# A nanobody against a Trm112 family protein

Our target is a Trm112 family protein from the TACK group, possibly just one domain of it: MKYRDLDVLVCPDCKNFPLKVWVIEKERGAGKTFAGRCEKYCAFYGLSNNLAEIDISTCEECQTYEINVGLLLCEECKRWYPILEGIPILFKAVQRNIKVEREFLRKYGDKLPKEVKVEE

Our binder starts as this nanobody: QVQLVESGGGLVQAGGSLRLSCAASGRTSSISVMGWFRQAPGKEREFVAAIDWSGGSTYYADSVKGRFTISRDNAKNTVYLQMNSLKPEDTAVYYCAARLAWDLTDDPIAYLYWGQGTQVTVSS

Predicted structure:
């Protein structure tokens, strides 16, 4: 998952944009090429405004990262979604896989922000 | 829109301790991560430590693990760096930095706001 992917992702439950990202593991991706600035939200800086003022070299640096493990948070409905093996797990609440979420919390829970709530 | 002011630098003998403070002012509600960087003469600025503002999760450079501790006091909008077992190699200007995005990173380009720096000198 790239930081840039947050420029198009919405909460699957309430459709809020943008989702906030917490990064646990990231690495530099091999062979990734520059794809330009974000249009609506810069997840690398956490900015929704003045994106044209961001130095383009920052966008080049940002696009070298691959987020492997982390969490997406909707600040409107307070739901969270794991990122595992570079894939955001964006299921609606009625379709959530509780076993996946429990395993994520078991493995990465000590690296998560304290405001992440455990739900059943 | 965020201002950062470091304090607590000075001269100390090797093996000694110092505590740095960084007071944030302005639009501090937008801060997600605070970090410390340092720059020795003739060297590139290097990462020291970072802390998640709300949750308190920490990340350290290998060169300071076990010797330095980052902490925060959210009521005072202040981050601290407790530096123990200081070595001459720790001599540098120490900078406080703020990041609005919600992840711990050692990349200085990811930090939007910077303090003026405070000098730390460790004599042998």
């Amino acid at each position: 998952m790239k930081y840039r992917d947050l420029d198009v992702l919405v909460c699957p439950d309430c459709k809020n944009f943008p989702l906030k990202v917490w990064v646990i593991e990231k690495e530099r991706g091999a062979g990734k090429t520059f794809a330009g600035r974000c249009e609506k939200y810069c997840a690398f800086y956490g900015l929704s405004n003045n994106l044209a003022e961001i130095d383009i070299s920052t966008c080049e640096e940002c696009q070298t990262y691959e987020i492997n493990v982390g969490l997406l948070l909707c600040e409107e409905c307070k739901r969270w979604y794991p990122i595992l093996e570079g894939i955001p797990i964006l299921f609606k609440a009625v379709q959530r896989n509780i076993k996946v979420e429990r395993e994520f919390l078991r493995k990465y829970g000590d690296k998560l922000p304290k405001e992440v709530k455990v739900e059943e | 829109q965020v201002q950062l002011v470091e304090s607590g630098g000075g001269l100390v003998q090797a093996g000694g301790s110092l505590r740095l403070s960084c007071a944030a002012s302005g639009r501090t509600s937008s801060i997600s991560v605070m970090g410390w960087f340092r720059q020795a003469p003739g060297k590139e600025r290097e990462f020291v430590a970072a802390i998640d503002w709300s949750g308190g999760s920490t990340y350290y450079a290998d060169s300071v693990k076990g010797r330095f501790t980052i902490s925060r006091d959210n009521a005072k909008n202040t981050v601290y760096l407790q530096m123990n077992s200081l070595k001459p190699e720790d001599t540098a200007v120490y900078y406080c930095a703020a990041r609005l995005a919600w992840d711990l990173t050692d990349d200085p380009i990811a930090y939007l706001y910077w303090g003026q720096g405070t000098q730390v000198t460790v004599s042998s």

The site centres on two target patches: strand residues around W22, and a loop running through F44, Y45, G46 and L47. Target K26, E61 and Y65 offer polar partners, and the binder engages mostly through CDR3.

Every structure and binding effect I describe is computed, not measured. Numbering runs sequentially along each chain, with no antibody scheme. Mutated residues are always the binder's, and the residues they touch are the target's. Each step builds on the best design so far, which I call the reference.

## CDR3 along the target loop and Y65

We begin with L to P at position 100, I to N at 109, and A to L at 110. L100 only grazes target Y45 and L47. I109 rests against F44, T58 and E61, with a backbone hydrogen bond to Y45, and A110 touches F44.

Following these mutations, the binder is predicted to bind much more strongly, and all three carry forward. P100 settles against Y45, G46 and L47, N109 hydrogen-bonds to E61 and Y65, and L110 stays on F44. Binder D107 gains a salt bridge to target K26, and binder D103 a hydrogen bond to the V23 backbone. Proline may stiffen CDR3 while asparagine satisfies polar neighbours, but I can't divide the credit.

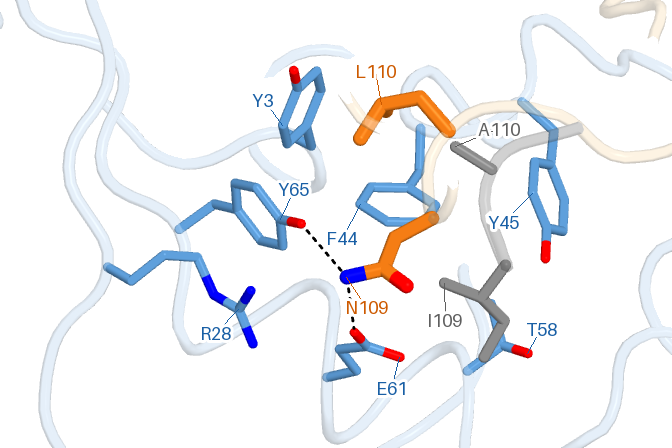
I to N at 109 and A to L at 110 near target F44, E61 and Y65, with old side chains gray, new ones orange and target residues blue. Each close-up shows one of several predicted models, with close polar atoms joined by dashes; only those that persist from model to model count as bonds in the text.

Next come A to V at position 101, L to F at 104, and L to D at 112. A101 pairs backbone to backbone with target Y45, L104 lies on W22, and L112 on Y45. By the model's reckoning, this variant is a far weaker binder than the reference. It docks differently, and none of the new residues holds a steady contact. Added bulk, or a charge against Y45, may be responsible.

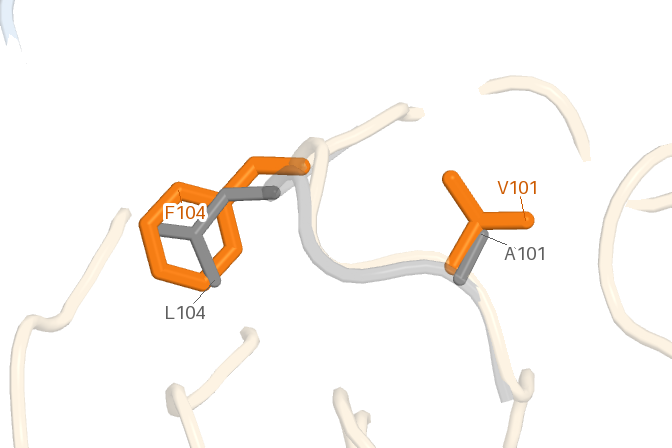
A to V at 101 and L to F at 104, with the old binder laid onto the new pose.

Now take L to M at position 110, where leucine leans on target F44. If I had to sum up the prediction in a word, it'd be worse. Methionine also reaches Y3, but binder D107 loses K26, and N109 loses its bond to Y65. The longer side chain seems to unsettle its polar neighbours.

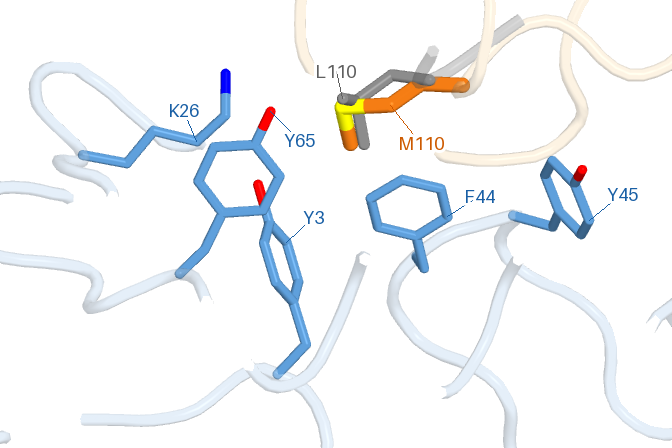
L to M at 110 among target Y3, K26, F44 and Y65.

The next step combines P to D at position 100, D to S at 103, and L to R at 110. P100 covers target Y45 through L47, D103 holds W22 and the V23 backbone, and L110 meets F44. With this variant, binding is expected to fall sharply relative to the reference. No reliable bound arrangement emerges, perhaps because two nonpolar contacts become charged.

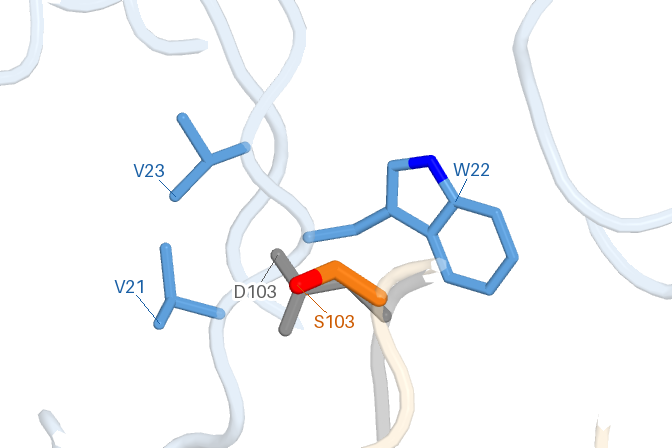
D to S at 103 beside target V21, W22 and V23, with the variant laid onto the earlier pose.

What about L to I at position 110, again at the contact with target F44? The prediction places it far below the reference. The binder can't be placed with confidence, so no contacts explain this. My guess is that branching next to the backbone fits poorly here.

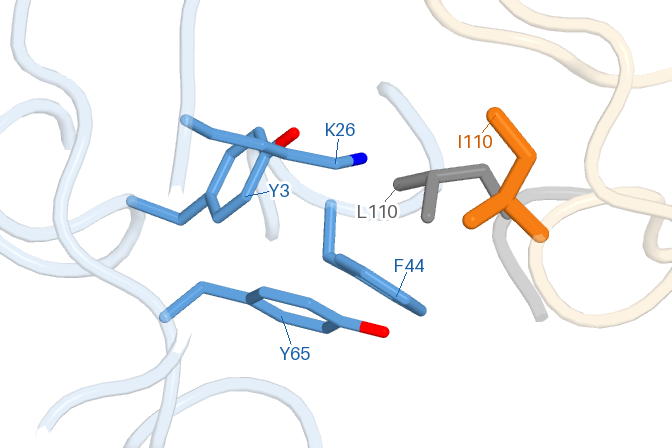
L to I at 110 near target Y3, K26, F44 and Y65.

Now we have L to P at position 104, N to I at 109, and L to P at 110. L104 touches target W22, N109 bonds to E61 and Y65, and L110 touches F44. Following these mutations, modelled binding is weaker. Both prolines keep their predecessors' partners, while I109 lies against F44 and E61 without hydrogen bonds. Losing those bonds is a plausible cost.

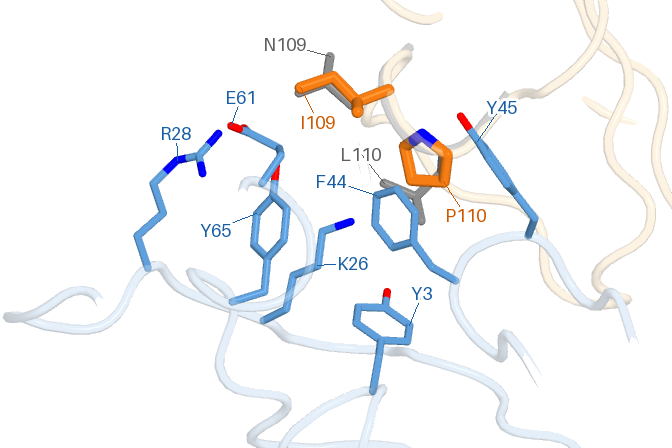
N to I at 109 and L to P at 110 near target F44, E61 and Y65.

Consider L to F at position 110, replacing the leucine on target F44. By the model's reckoning, this is a weaker binder than the reference. The ring reaches Y3, K26, F44 and Y65, yet the links from binder D107 to K26 and N109 to Y65 disappear, just as with methionine. Extra packing apparently doesn't repay that loss.

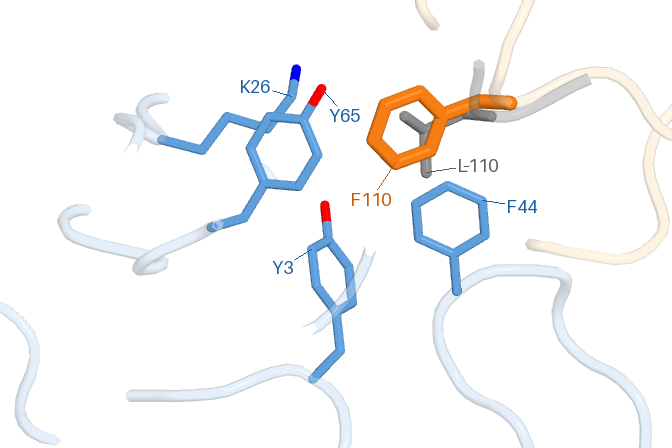
L to F at 110 among target Y3, K26, F44 and Y65.

Next is D to H at position 107. The aspartate makes a salt bridge with target K26 and a hydrogen bond with Y65. My summary of the prediction: much worse. No trustworthy complex results, which suggests that a bulkier, mostly neutral ring can't stand in for the small carboxylate.

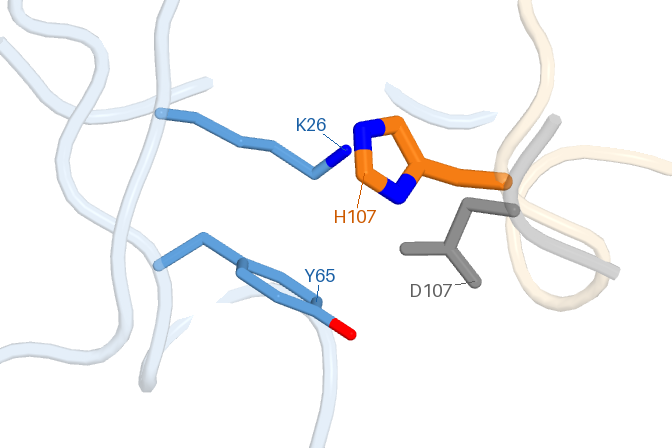
D to H at 107 beside target K26 and Y65.

We move to A to M at position 101, N to R at 109, and L to M at 112. A101 and L112 both sit on target Y45, while N109 links E61 and Y65. Here binding is expected to drop far below that of the reference. The binder's placement is uncertain. Every replacement is longer, so crowding is one possibility.

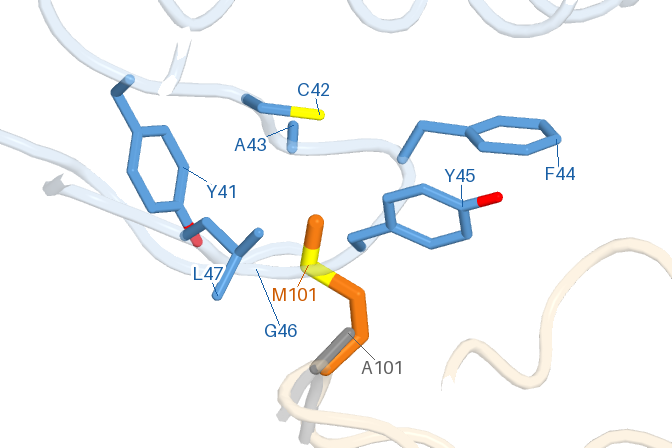
A to M at 101 by the target stretch Y41 to L47, with the variant laid onto the earlier pose.

Then come D to S at position 107, N to Q at 109, and L to Y at 110. Together, the old residues hold target K26, F44, E61 and Y65. The computation puts this variant far beneath the reference. Again there is no dependable structure, though the mutations plausibly dismantle the polar network around Y65.

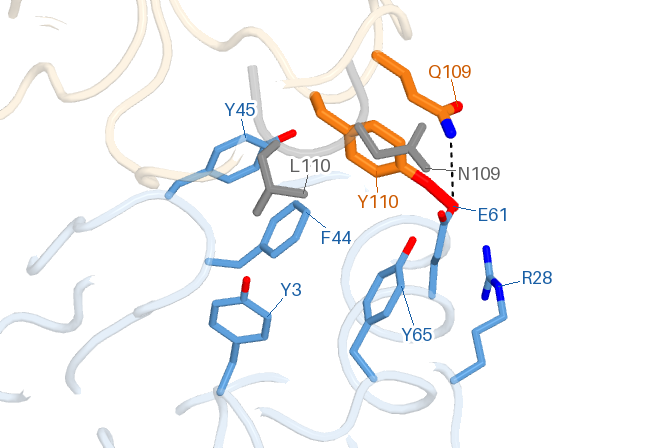
L to Y at 110 and N to Q at 109 near target F44, E61 and Y65.

## The W22 strand and the span of CDR3

Now for W to I at position 102. This tryptophan spreads across target K20, V21, W22, L71, L73 and P113. Following this mutation, the binder is predicted to bind more strongly, and it becomes the reference. Isoleucine touches just K20 and W22, so the contacts don't explain the gain. A compact hydrophobic side chain may simply fit with less strain.

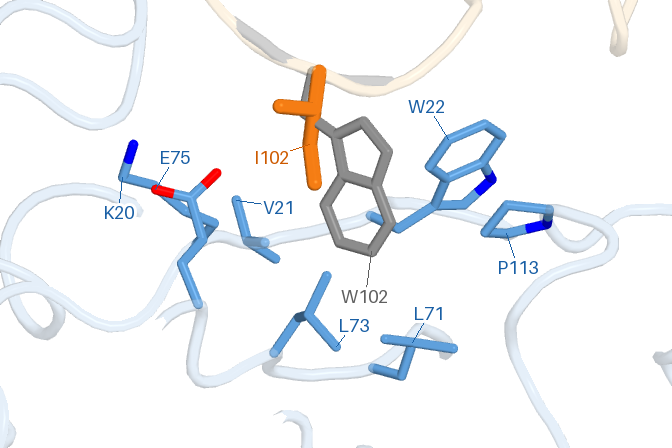
W to I at 102 near target K20, W22, L71, L73 and P113.

On that background, take D to N at position 103, N to P at 109, and L to V at 110. D103 holds target W22 and V23, N109 holds E61 and Y65, and L110 now touches both Y3 and F44. The model reckons this a far weaker binder. N103 keeps only W22, P109 and V110 touch only F44, and binder D107 lets go of Y65. The vanished hydrogen bonds are the likely cause.

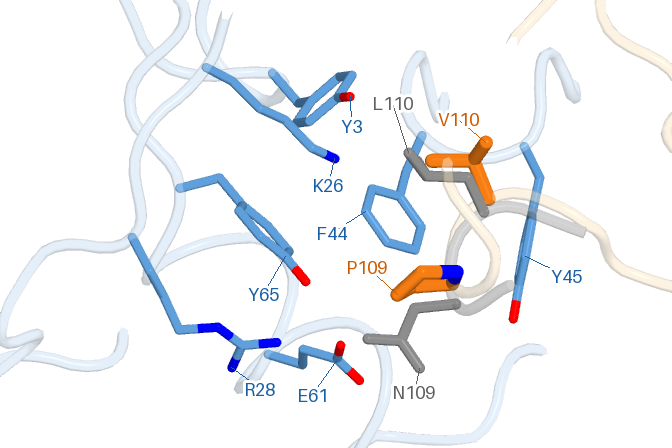
N to P at 109 and L to V at 110 near target Y3, F44, E61 and Y65.

Next, P to L at position 100 restores the starting residue where proline covers target Y45, G46 and L47. In a word, the prediction is neutral, and proline stays. Leucine contacts G46 and L47, which seems to be enough.

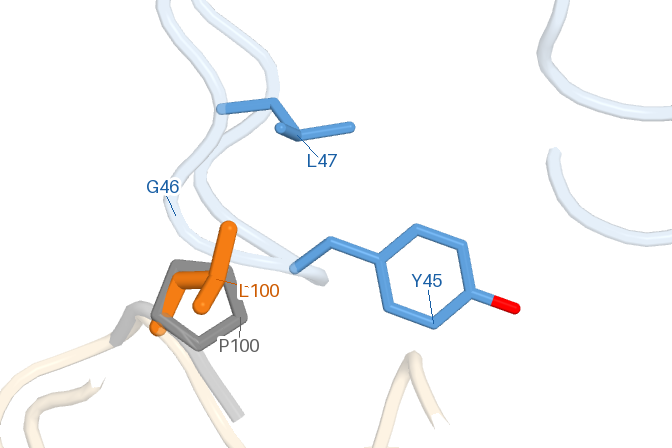
P to L at 100 beside target Y45, G46 and L47.

This step involves CDR2, with D to L at position 52 and G to N at 55, alongside L to P at 104. Neither CDR2 residue has a steady contact, and L104 lies on target W22. With these in place, binding is expected to increase, and all three join the reference.

L52 and P104 both rest on W22, N55 brushes E115, and binder L110 gains Y65. Leucine plausibly suits the indole ring better than aspartate, which sat near the like-charged target E115 in the starting design. Still, no step isolates it.

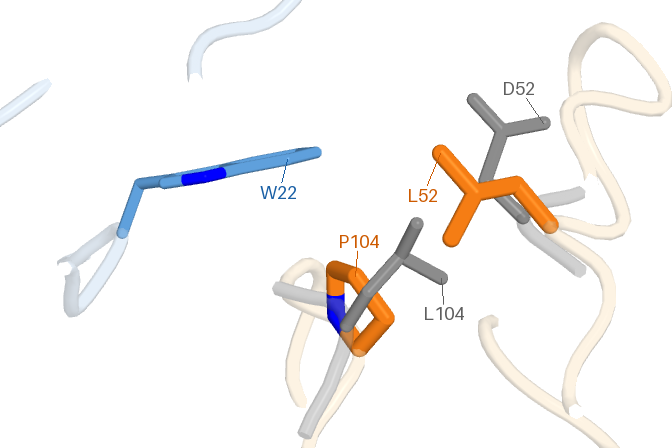
L to P at 104 and D to L at 52 around target W22.

Now try D to N at position 103, D to T at 107, and L to Y at 112. D103 contacts target W22 and V23, D107 contacts K26 and Y65, and L112 contacts Y45 and L47. The prediction places this below the reference. N103 and Y112 preserve those contacts, and T107 hydrogen-bonds to K26. But positions 107, 109 and 110 all lose their links to Y65, which I suspect is the cost.

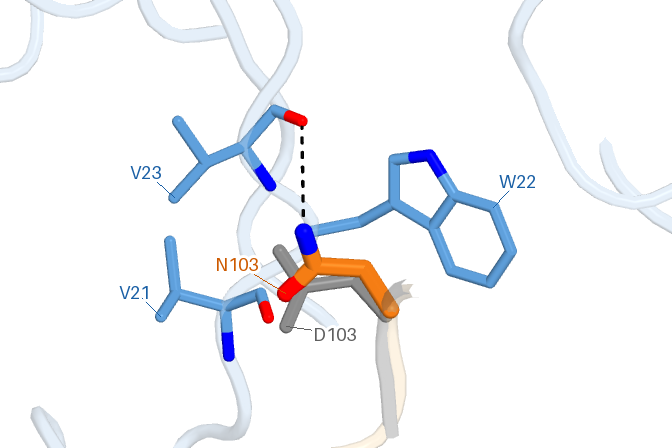
D to N at 103 beside target V21, W22 and V23.

## The target loop from F44 to N50

We revisit P to L at position 100 in the current reference, where proline still covers target Y45 through L47. Following this mutation, predicted binding is about as strong as before, and we keep proline. Leucine touches only G46, so broad packing here appears dispensable.

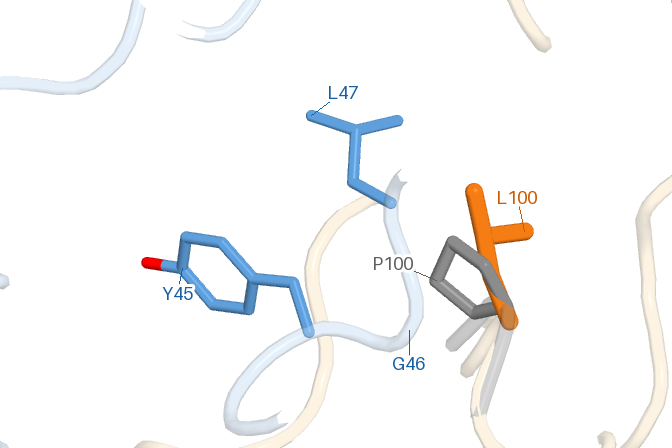
P to L at 100 near target Y45, G46 and L47.

Next are R to L at position 27, Y to R at 59, and L to F at 110. R27, in CDR1, skims target N49 and N50, Y59 skims W22, and L110 sits against Y3, F44 and Y65. By the model's reckoning, this variant binds far more weakly. L27 and R59 make no lasting contact. F110 adds K26, while binder D107 loses its packing and N109 its bond to Y65. That echoes phenylalanine alone, though the other mutations may contribute.

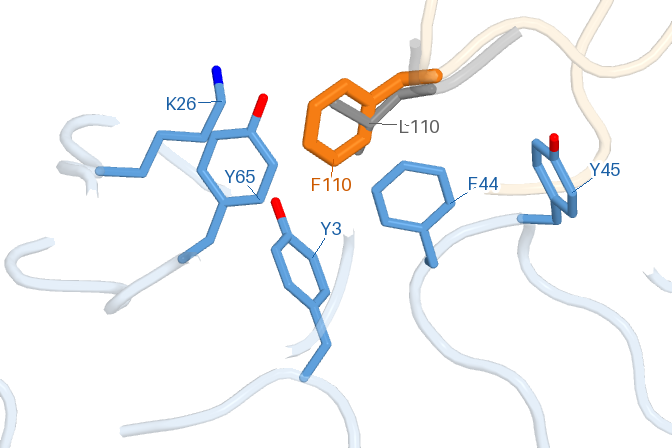
L to F at 110 among target Y3, K26, F44, Y45 and Y65.

And R to Y at position 27, where arginine lightly touches target N49 and N50? My word for this prediction is neutral, and the reference stands. Tyrosine finds no steady partner, suggesting that this position contributes little.

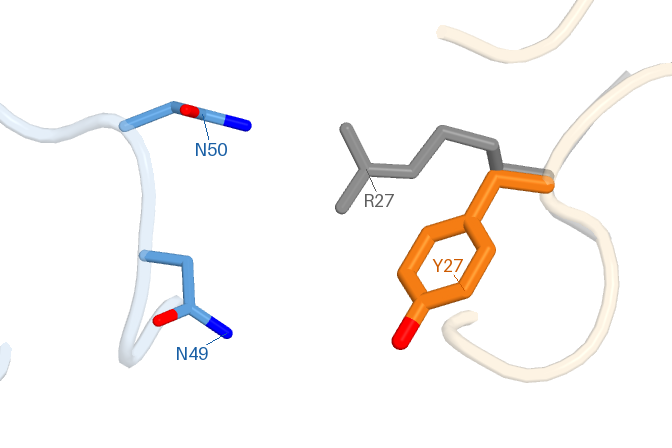
R to Y at 27 near target N49 and N50.

## What the interface asks of a binder

The best design carries L52, N55, P100, I102, P104, N109 and L110. It is predicted to bind far more strongly than the start, with a confidently modelled interface.

Here is its sequence: QVQLVESGGGLVQAGGSLRLSCAASGRTSSISVMGWFRQAPGKEREFVAAILWSNGSTYYADSVKGRFTISRDNAKNTVYLQMNSLKPEDTAVYYCAARPAIDPTDDPNLYLYWGQGTQVTVSS

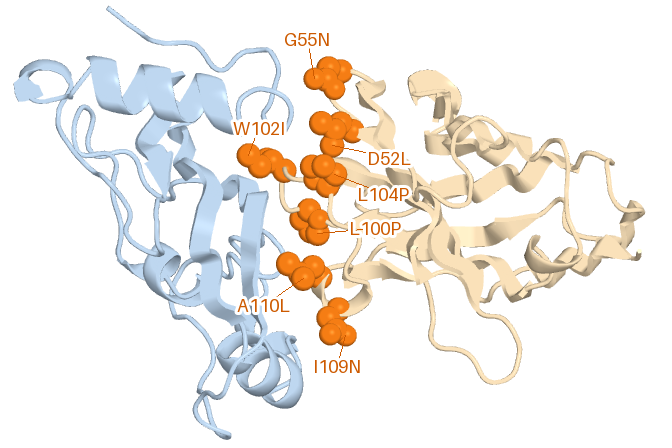
The whole final complex, with the target pale blue, the binder pale orange and side chains that differ from the start as orange spheres.

The predictions favor short polar side chains around target K26, E61 and Y65: aspartate at binder position 107 and asparagine at 109. Beside them, they favor leucine at 110, against target F44. Methionine, phenylalanine and even isoleucine each do worse there.

Around target W22, they favor compact nonpolar residues: binder I102, and L52 with P104, although that pair succeeds only as a group with N55. Binder D103 bonds to the target's V23 backbone, while binder R99 and A101 hold the backbone of target F44 and Y45. Binder L112 supplies nonpolar packing on that same loop, and position 100 takes proline or leucine.

The predictions argue against enlarging binder A101 or putting charge on the nonpolar loop contacts, though that evidence comes from combined mutations. Above all, they disfavor extra packing that costs the hydrogen bonds to target Y65.